Researcher: The target is amicyanin from Rhizobium grahamii, a small blue copper protein that carries electrons. Its sequence, possibly one domain of the whole: MLMRHRWSIMVFVLALSAAPAQAQTITVTIEKMMFTPAEVTAGPGDTVEWVNKDIFAHTATVDGSFEVIIPPGKSASIEFKGSRSVDYYCRFHPNMKGRIATPGGDG
The starting binder is a 73-residue minibinder: SRKERRRIMRRLIAIMQRDLYREYKRLKQRLEEVGPDSEEGRRIKAKIRILERIVRALNRLQMRLMAEEAADQ

Co-folded model of the target and the binder:
Amino acid sequence: MLMRHRWSIMVFVLALSAAPAQAQTITVTIEKMMFTPAEVTAGPGDTVEWVNKDIFAHTATVDGSFEVIIPPGKSASIEFKGSRSVDYYCRFHPNMKGRIATPGGDG
Amino acid sequence: SRKERRRIMRRLIAIMQRDLYREYKRLKQRLEEVGPDSEEGRRIKAKIRILERIVRALNRLQMRLMAEEAADQ
Repeated sequence: MLMRHRWSIMVFVLALSAAPAQAQTITVTIEKMMFTPAEVTAGPGDTVEWVNKDIFAHTATVDGSFEVIIPPGKSASIEFKGSRSVDYYCRFHPNMKGRIATPGGDG
Repeated sequence: SRKERRRIMRRLIAIMQRDLYREYKRLKQRLEEVGPDSEEGRRIKAKIRILERIVRALNRLQMRLMAEEAADQ
């Protein structure tokens, strides 16, 4: 309740964004040509961050949705929109696969 | 076809990168064991520099294949 009232300008913008729970950063580590953990859970507004510990560039790709390039030794992130669980892969190494699951299942 | 050629090239690059990763780990572990200022350590550092150049070239090639795929869509 307080979030909706006390933040009329900023909270109305946030309330239009509808964030009653705190957004989280979910971290996926890339090492040994693998996404670890292979599956994470993220809701709308959460940030998913990939931390690339490999010496190779990687991507996190969902065709038709997003593509995040993660340079060697660097990190990159997206805001997860959260409408459905998604399977993603590395375009450079298609056998590298991961999944972002929604808390409410696929709906 | 161009799509099939790119798929084959990406697979070959991925195989090479897996082999390079194994060698990179082996060299880094050995360097830690012998010390970077030892005679063997200096030779290992030279090998690592060569390997890193190959890694950068493979990263560039992958980015080029990605750009070519985007241009064909």
Where does the binder sit?

Modeller: It lays two helices across loops of the target. Target residues Phe56, Phe92 and His93 are central, with Lys32, Met33, Ile55, Ala57, Pro72, Arg91 and Pro94 around them and Thr59, Glu67 and Ile69 on neighbouring strands. From helix 1, the binder's Gln17, Tyr21 and Tyr24 face Phe56, His93, Lys32 and Ile55. From helix 2, Val55, Asn59, Gln62, Met63, Met66 and Glu69 cover the stretch from Ile55 to Arg91. Every structure and every binding effect discussed here is a computed prediction; nothing has been measured.

Researcher: Start on helix 2. How does the variant with Gln62 to Arg and Met66 to Phe compare with the current lead in its affinity for the target?

Modeller: It is predicted to fall far short, so the starting design stays the lead. Gln62 hydrogen-bonds to the backbone of target Phe92 and rests on its ring, while Met66 lies against Glu67, Ile69, Arg91 and Phe92. Neither replacement settles into a dependable position in the model. Both are bulkier, so crowding is a possible reason, but the pair can't be separated.

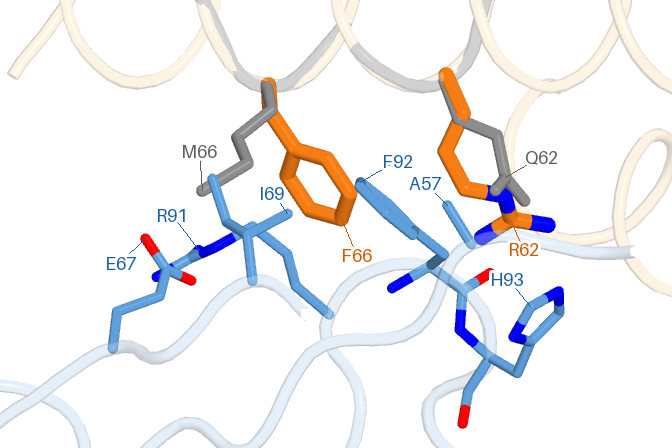
Gln62 to Arg and Met66 to Phe, laid onto the earlier pose, with target residues Arg91 and Phe92 among those drawn; old side chains are gray, new ones orange and target residues blue. Each close-up shows one of several predicted models, with close polar atoms joined by dashes; the text goes by what most predictions agree on, which may be fewer bonds.

Researcher: Is binding better or worse with Gln62 to Lys as the only substitution?

Modeller: Much worse, by prediction, and the lead is unchanged. Gln62 loses its hydrogen bond to the Phe92 backbone, and the model gives no reliable placement for the lysine. Losing that bond may be part of the cost in this design, but the contacts don't settle it.

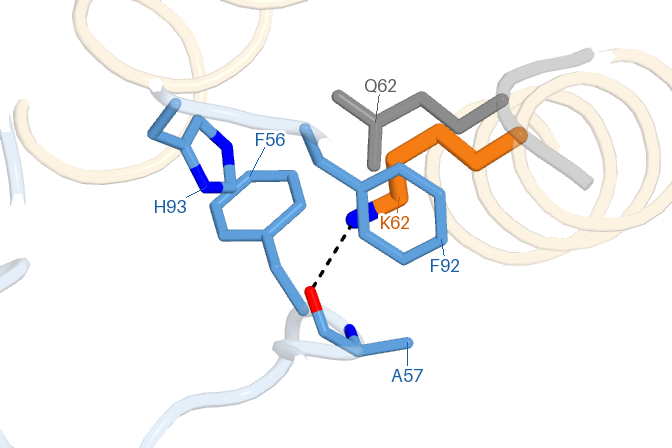
Gln62 to Lys, with target residues Phe56, Ala57, Phe92 and His93.

Researcher: How does the variant with Asn59 to Glu and Met66 to Glu stack up against the current lead?

Modeller: Behind it, in the predicted ranking; the lead stays. Asn59 touches target Phe56 and Ala57 and hydrogen-bonds to the Ala57 backbone, and Met66 covers largely greasy ground. Neither glutamate has a trustworthy pose. A charged acid is probably a poor stand-in for methionine beside Ile69 and Phe92, though the two effects remain tangled.

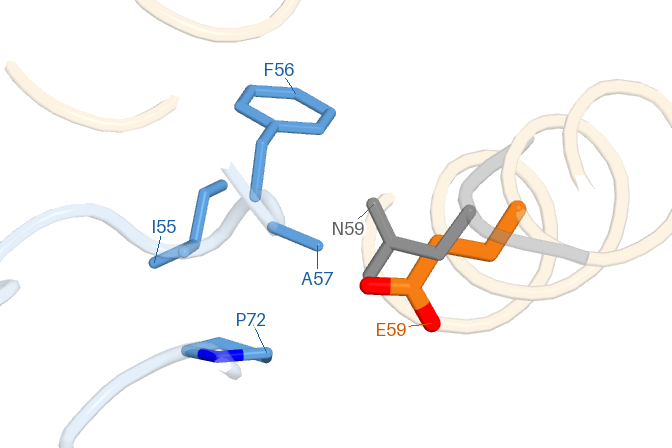
Asn59 to Glu, with target residues Ile55, Phe56, Ala57 and Pro72.

Researcher: Now one substitution on each helix: Arg10 to Trp and Glu69 to Arg. How does that variant compare with the current lead?

Modeller: It is predicted to match the lead closely, so it is not carried forward. Arg10 makes only slight contact with Arg91 and Phe92, whereas Trp10 rests firmly on Phe92. Glu69 gives up its salt bridge with target Arg91; Arg69 instead pairs with target Glu67, but sits near Arg91 with the same charge. Gains and losses may roughly cancel.

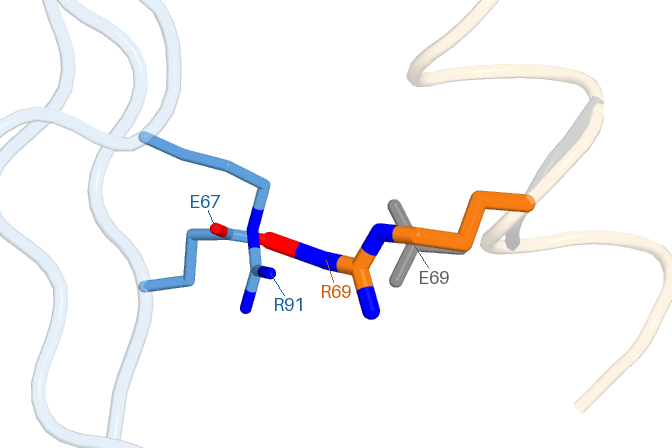
Glu69 to Arg, with the old binder laid onto the new pose, beside target residues Glu67 and Arg91.

Researcher: On helix 1, is binding better or worse with Gln17 to Leu?

Modeller: Worse, according to the prediction, and the lead holds. Gln17 touches Phe56 and His93 and hydrogen-bonds to His93. Leu17 keeps only Phe56, and Tyr21 and Met63 also lose contacts, with Lys32 and Phe92 respectively. Leucine can't make a side-chain hydrogen bond, which likely hurts next to a histidine.

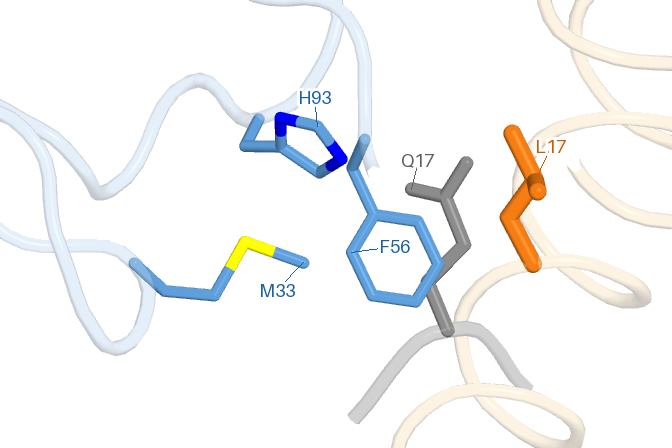
Gln17 to Leu, with target residues Met33, Phe56 and His93.

Researcher: How does the variant with Ala14 to Glu and Gln17 to Asp stack up?

Modeller: Far ahead in the predicted ranking, and it becomes the current lead. Ala14 hardly reaches the target, while Glu14 lies against Pro94. Asp17 keeps everything Gln17 had: Phe56, His93 and the hydrogen bond to His93. The one loss is Asn59's contact with Phe56. An acid near His93 may be favourable, but nothing here says which substitution matters more.

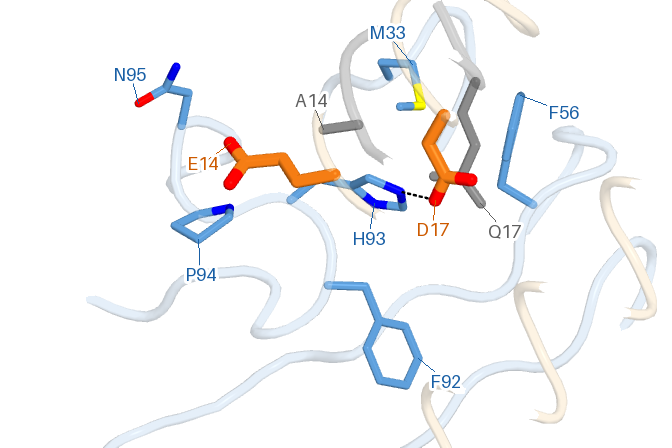
Ala14 to Glu and Gln17 to Asp, with target residues Phe56, His93 and Pro94 among those drawn.

Researcher: On that new lead, how does Met66 to Leu compare?

Modeller: It is predicted to outperform the lead, and it replaces it. Leu66 keeps Ile69 and Phe92 and drops Arg91. Elsewhere, Tyr21 gains a hydrogen bond to the Lys32 backbone, and Asn59 gains one to the Ile55 backbone and touches Phe56 again. A compact greasy side chain seems to suit this patch, and as a single substitution it earns the credit.

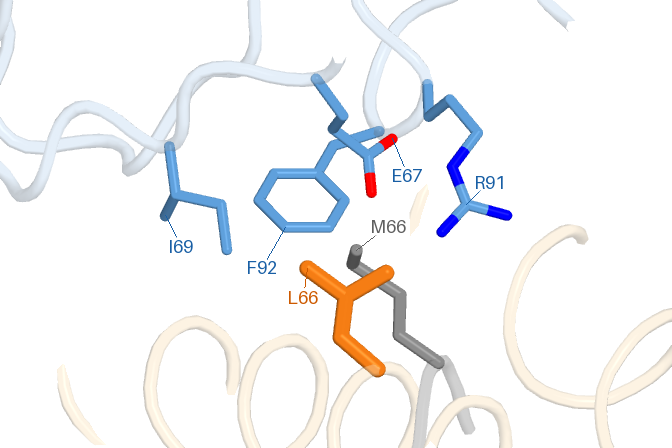
Met66 to Leu, with target residues Glu67, Ile69, Arg91 and Phe92.

Researcher: Is binding better or worse with Tyr21 to Asn and Val55 to Thr?

Modeller: Much worse, the prediction says, so the lead stays. Tyr21 covers Lys32, Met33 and Phe56, and Val55 covers Ile55 and Phe56. The model can't place either replacement with confidence. Both swaps put more polar side chains on a greasy surface, a plausible reason that doesn't divide the blame.

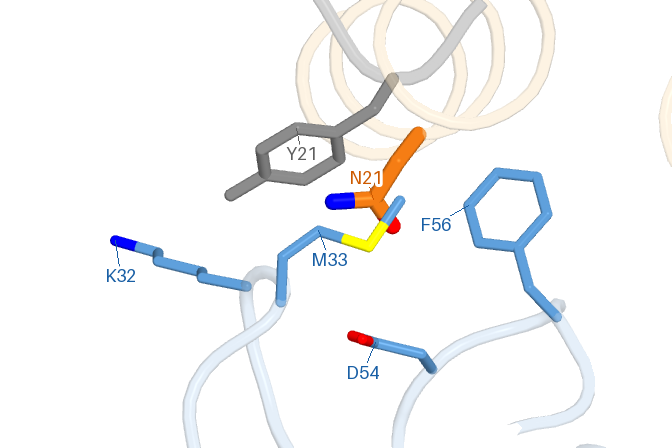
Tyr21 to Asn, with target residues Lys32, Met33, Asp54 and Phe56.

Researcher: How does the variant with Glu52 to Phe and Leu66 back to Met stack up against the current lead?

Modeller: Far behind it, as modelled; the lead is kept. Phe52 gains a firm contact with target Ile55, and Glu14 picks up His93 and Asn95. But Met66 trades Ile69 for Arg91, and both Tyr21 and Asn59 lose backbone hydrogen bonds. The new contacts evidently don't compensate, perhaps because the added bulk at 52 disturbs its neighbours.

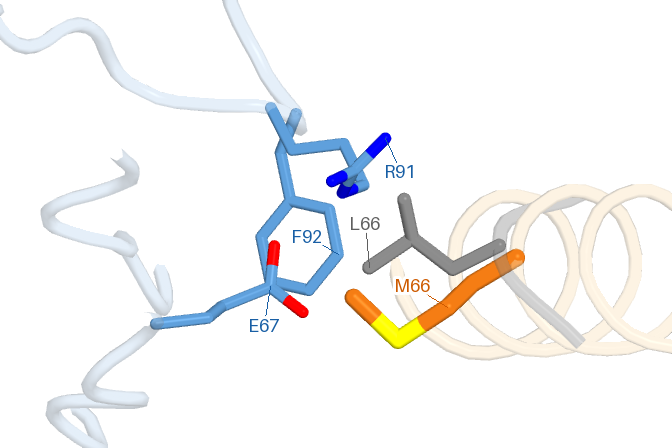
Leu66 to Met, with the old binder laid onto the new pose, beside target residues Glu67, Arg91 and Phe92.

Researcher: How does Val55 to Phe, on its own, compare with the current lead?

Modeller: It is expected to fall far short, and the lead stands. Phe55 still touches Ile55 and Phe56, as Val55 does. The losses are next door: Tyr21's bond to the Lys32 backbone, and Asn59's bond to the Ile55 backbone and its contact with Phe56. The larger ring probably crowds a tight spot.

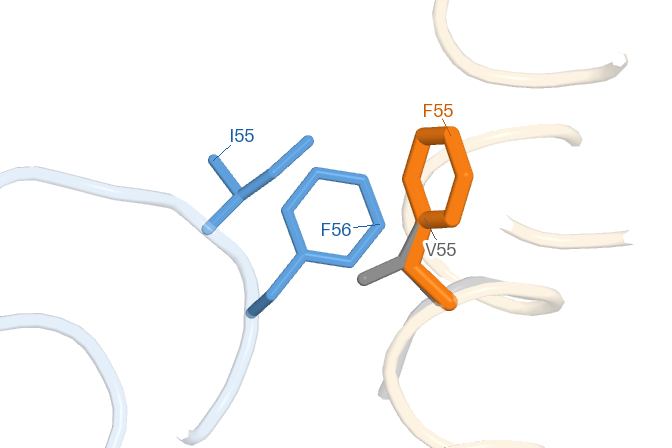
Val55 to Phe, with target residues Ile55 and Phe56.

Researcher: Is binding better or worse with Asp17 to Phe and Leu51 to Arg?

Modeller: Much worse, on the prediction; no change of lead. Asp17 holds the hydrogen bond to His93, which phenylalanine has no side-chain group to make. Leu51 only grazes Ile55. Neither new side chain has a dependable pose, so the share of each is unknown.

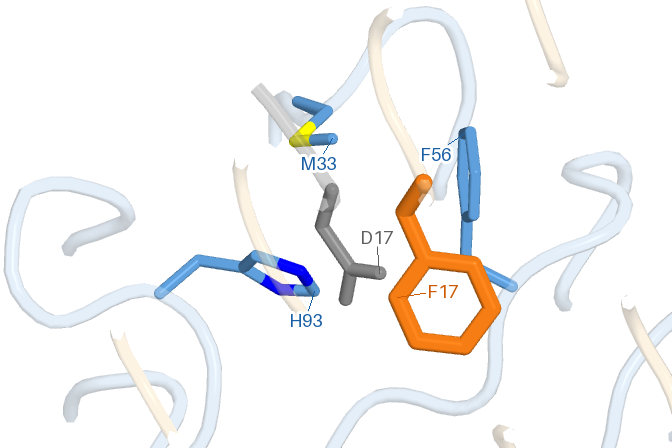
Asp17 to Phe, with target residues Met33, Phe56 and His93.

Researcher: Arg10 lies near a target arginine. How does Arg10 to Gln stack up?

Modeller: Far behind the lead in the predicted ranking, so Arg10 stays. Removing the like charge near Arg91 looks sensible, yet Gln10 finds no steady partner. Glu14 loses Pro94, and Asp17 loses both Phe56 and its bond to His93. New contacts from Ile13, Met16 and Met63 don't make up for this. Why one swap at the edge shifts so much, the contacts don't explain.

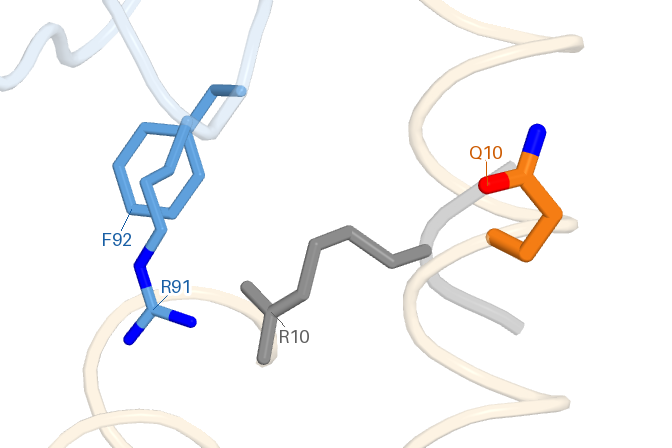
Arg10 to Gln, with target residues Arg91 and Phe92.

Researcher: How does the variant with Asn59 to Arg and Glu69 to Arg compare with the current lead?

Modeller: It is predicted to fall far short, and the lead remains. Asn59 hydrogen-bonds to the backbone of Ile55 and Ala57, and Glu69 pairs with Arg91. Neither arginine is placed reliably. Adding positive charge near Arg91 may hurt, but Glu69 to Arg came out level in its earlier pairing, so it can't simply take the blame.

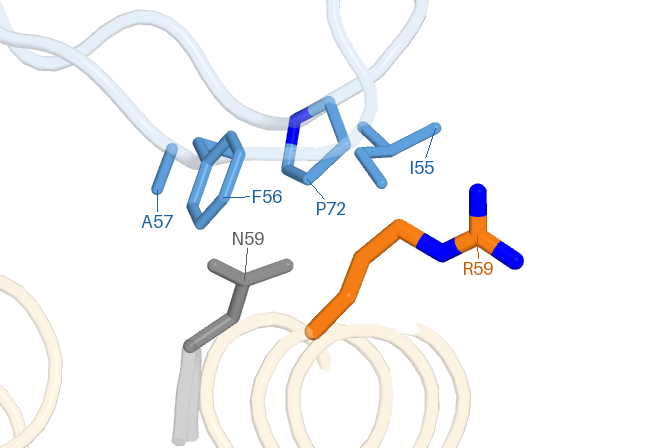
Asn59 to Arg, with target residues Ile55, Phe56, Ala57 and Pro72.

Researcher: Is binding better or worse with Tyr21 to Phe and Gln62 to Lys?

Modeller: Better, by prediction, and this variant becomes the current lead. Phe21 gives up the hydrogen bond to the Lys32 backbone but still covers Lys32, Met33 and Phe56. Lys62 stays on Phe92 and adds a hydrogen bond to the Ala57 backbone, and Arg10 now rests on Phe92. The same lysine did badly alone in the starting design, so its value seems to depend on its surroundings.

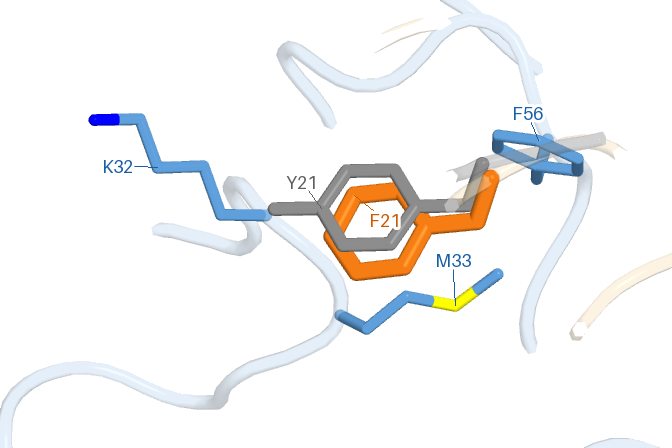
Tyr21 to Phe, with target residues Lys32, Met33 and Phe56.

Researcher: How does the variant with Phe21 to Asp and Lys62 to Tyr stack up against this lead?

Modeller: Far behind, as predicted, and the lead stays. Asp21 keeps Met33 and Phe56 but loses Lys32; Tyr62 keeps Phe92 but loses the bond to the Ala57 backbone. Arg10 and Glu14 also let go of Phe92 and Pro94. A small charged side chain is likely a poor replacement for an aromatic ring here, though the substitutions come as a pair.

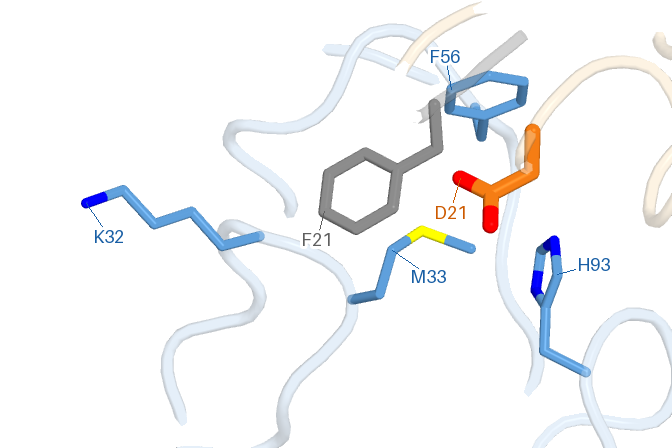
Phe21 to Asp, with target residues Lys32, Met33, Phe56 and His93.

Researcher: How does the variant with Leu20 to Ile and Glu52 to Asp compare with the current lead?

Modeller: It is predicted to fall far short, so the lead is unchanged. Ile20 loses Leu20's contact with Phe56. Asp52 gains a salt bridge with Arg91 and a contact with Phe92, which would look helpful in isolation. The lost greasy contact may matter more, but the contacts alone don't account for so large a drop.

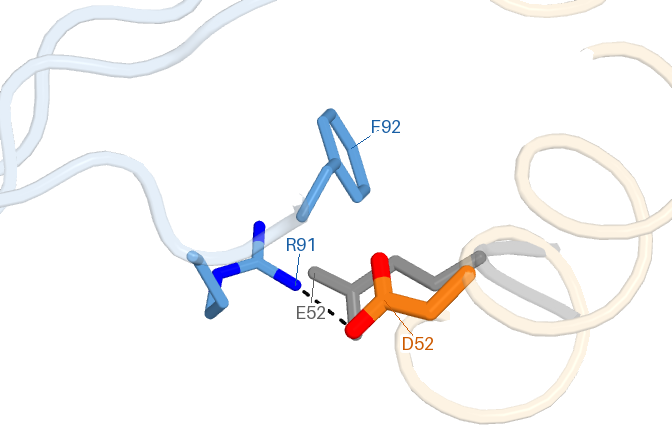
Glu52 to Asp, with the old binder laid onto the new pose, beside target residues Arg91 and Phe92.

Researcher: Which design is the overall best, then?

Modeller: The lead carrying Ala14 to Glu, Gln17 to Asp, Tyr21 to Phe, Gln62 to Lys and Met66 to Leu, predicted to bind far better than the start. Its sequence: SRKERRRIMRRLIEIMDRDLFREYKRLKQRLEEVGPDSEEGRRIKAKIRILERIVRALNRLKMRLLAEEAADQ

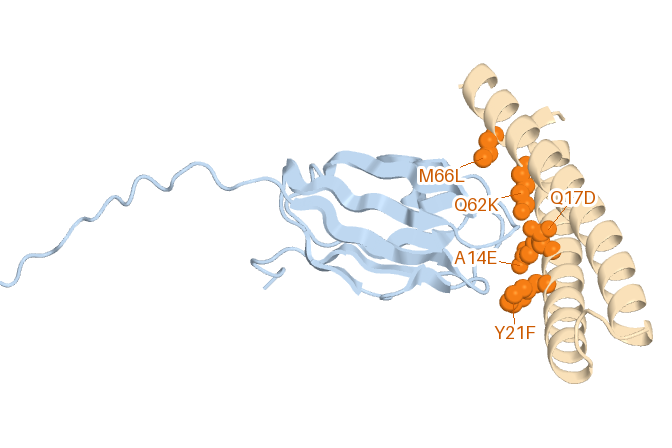
The whole final complex, with the target pale blue, the binder pale orange and the side chains that differ from the start shown as orange spheres.

Researcher: What does this target want from a binder?

Modeller: The predictions favor a greasy, closely fitted core with polar groups at set points. Position 66 prefers leucine over methionine against Ile69 and Phe92. Position 55 suits valine; phenylalanine alone is costly. Position 21 favors an aromatic ring over Lys32, Met33 and Phe56, and Leu20 seems worth keeping on Phe56, though the evidence at both comes from paired substitutions.

Position 17 needs a side chain that can hydrogen-bond to His93: glutamine does, aspartate appears in the better design, and leucine is worse. Asn59 bonds to the loop backbone at Ile55 and Ala57, and both charged replacements sit in losing pairs. Position 62 depends on context, since lysine fails in the starting design but features in the best one. Glu14 against Pro94 looks useful, but is never tested apart from Asp17.

At the edge, Arg10 is best left alone when the alternative is glutamine, despite the nearby Arg91. Glu69 offers Arg91 an opposite charge, though reversing it gives mixed results. Above all, avoid extra bulk at 55 and the loss of the polar group at 17, and don't assume a new contact pays for those it displaces.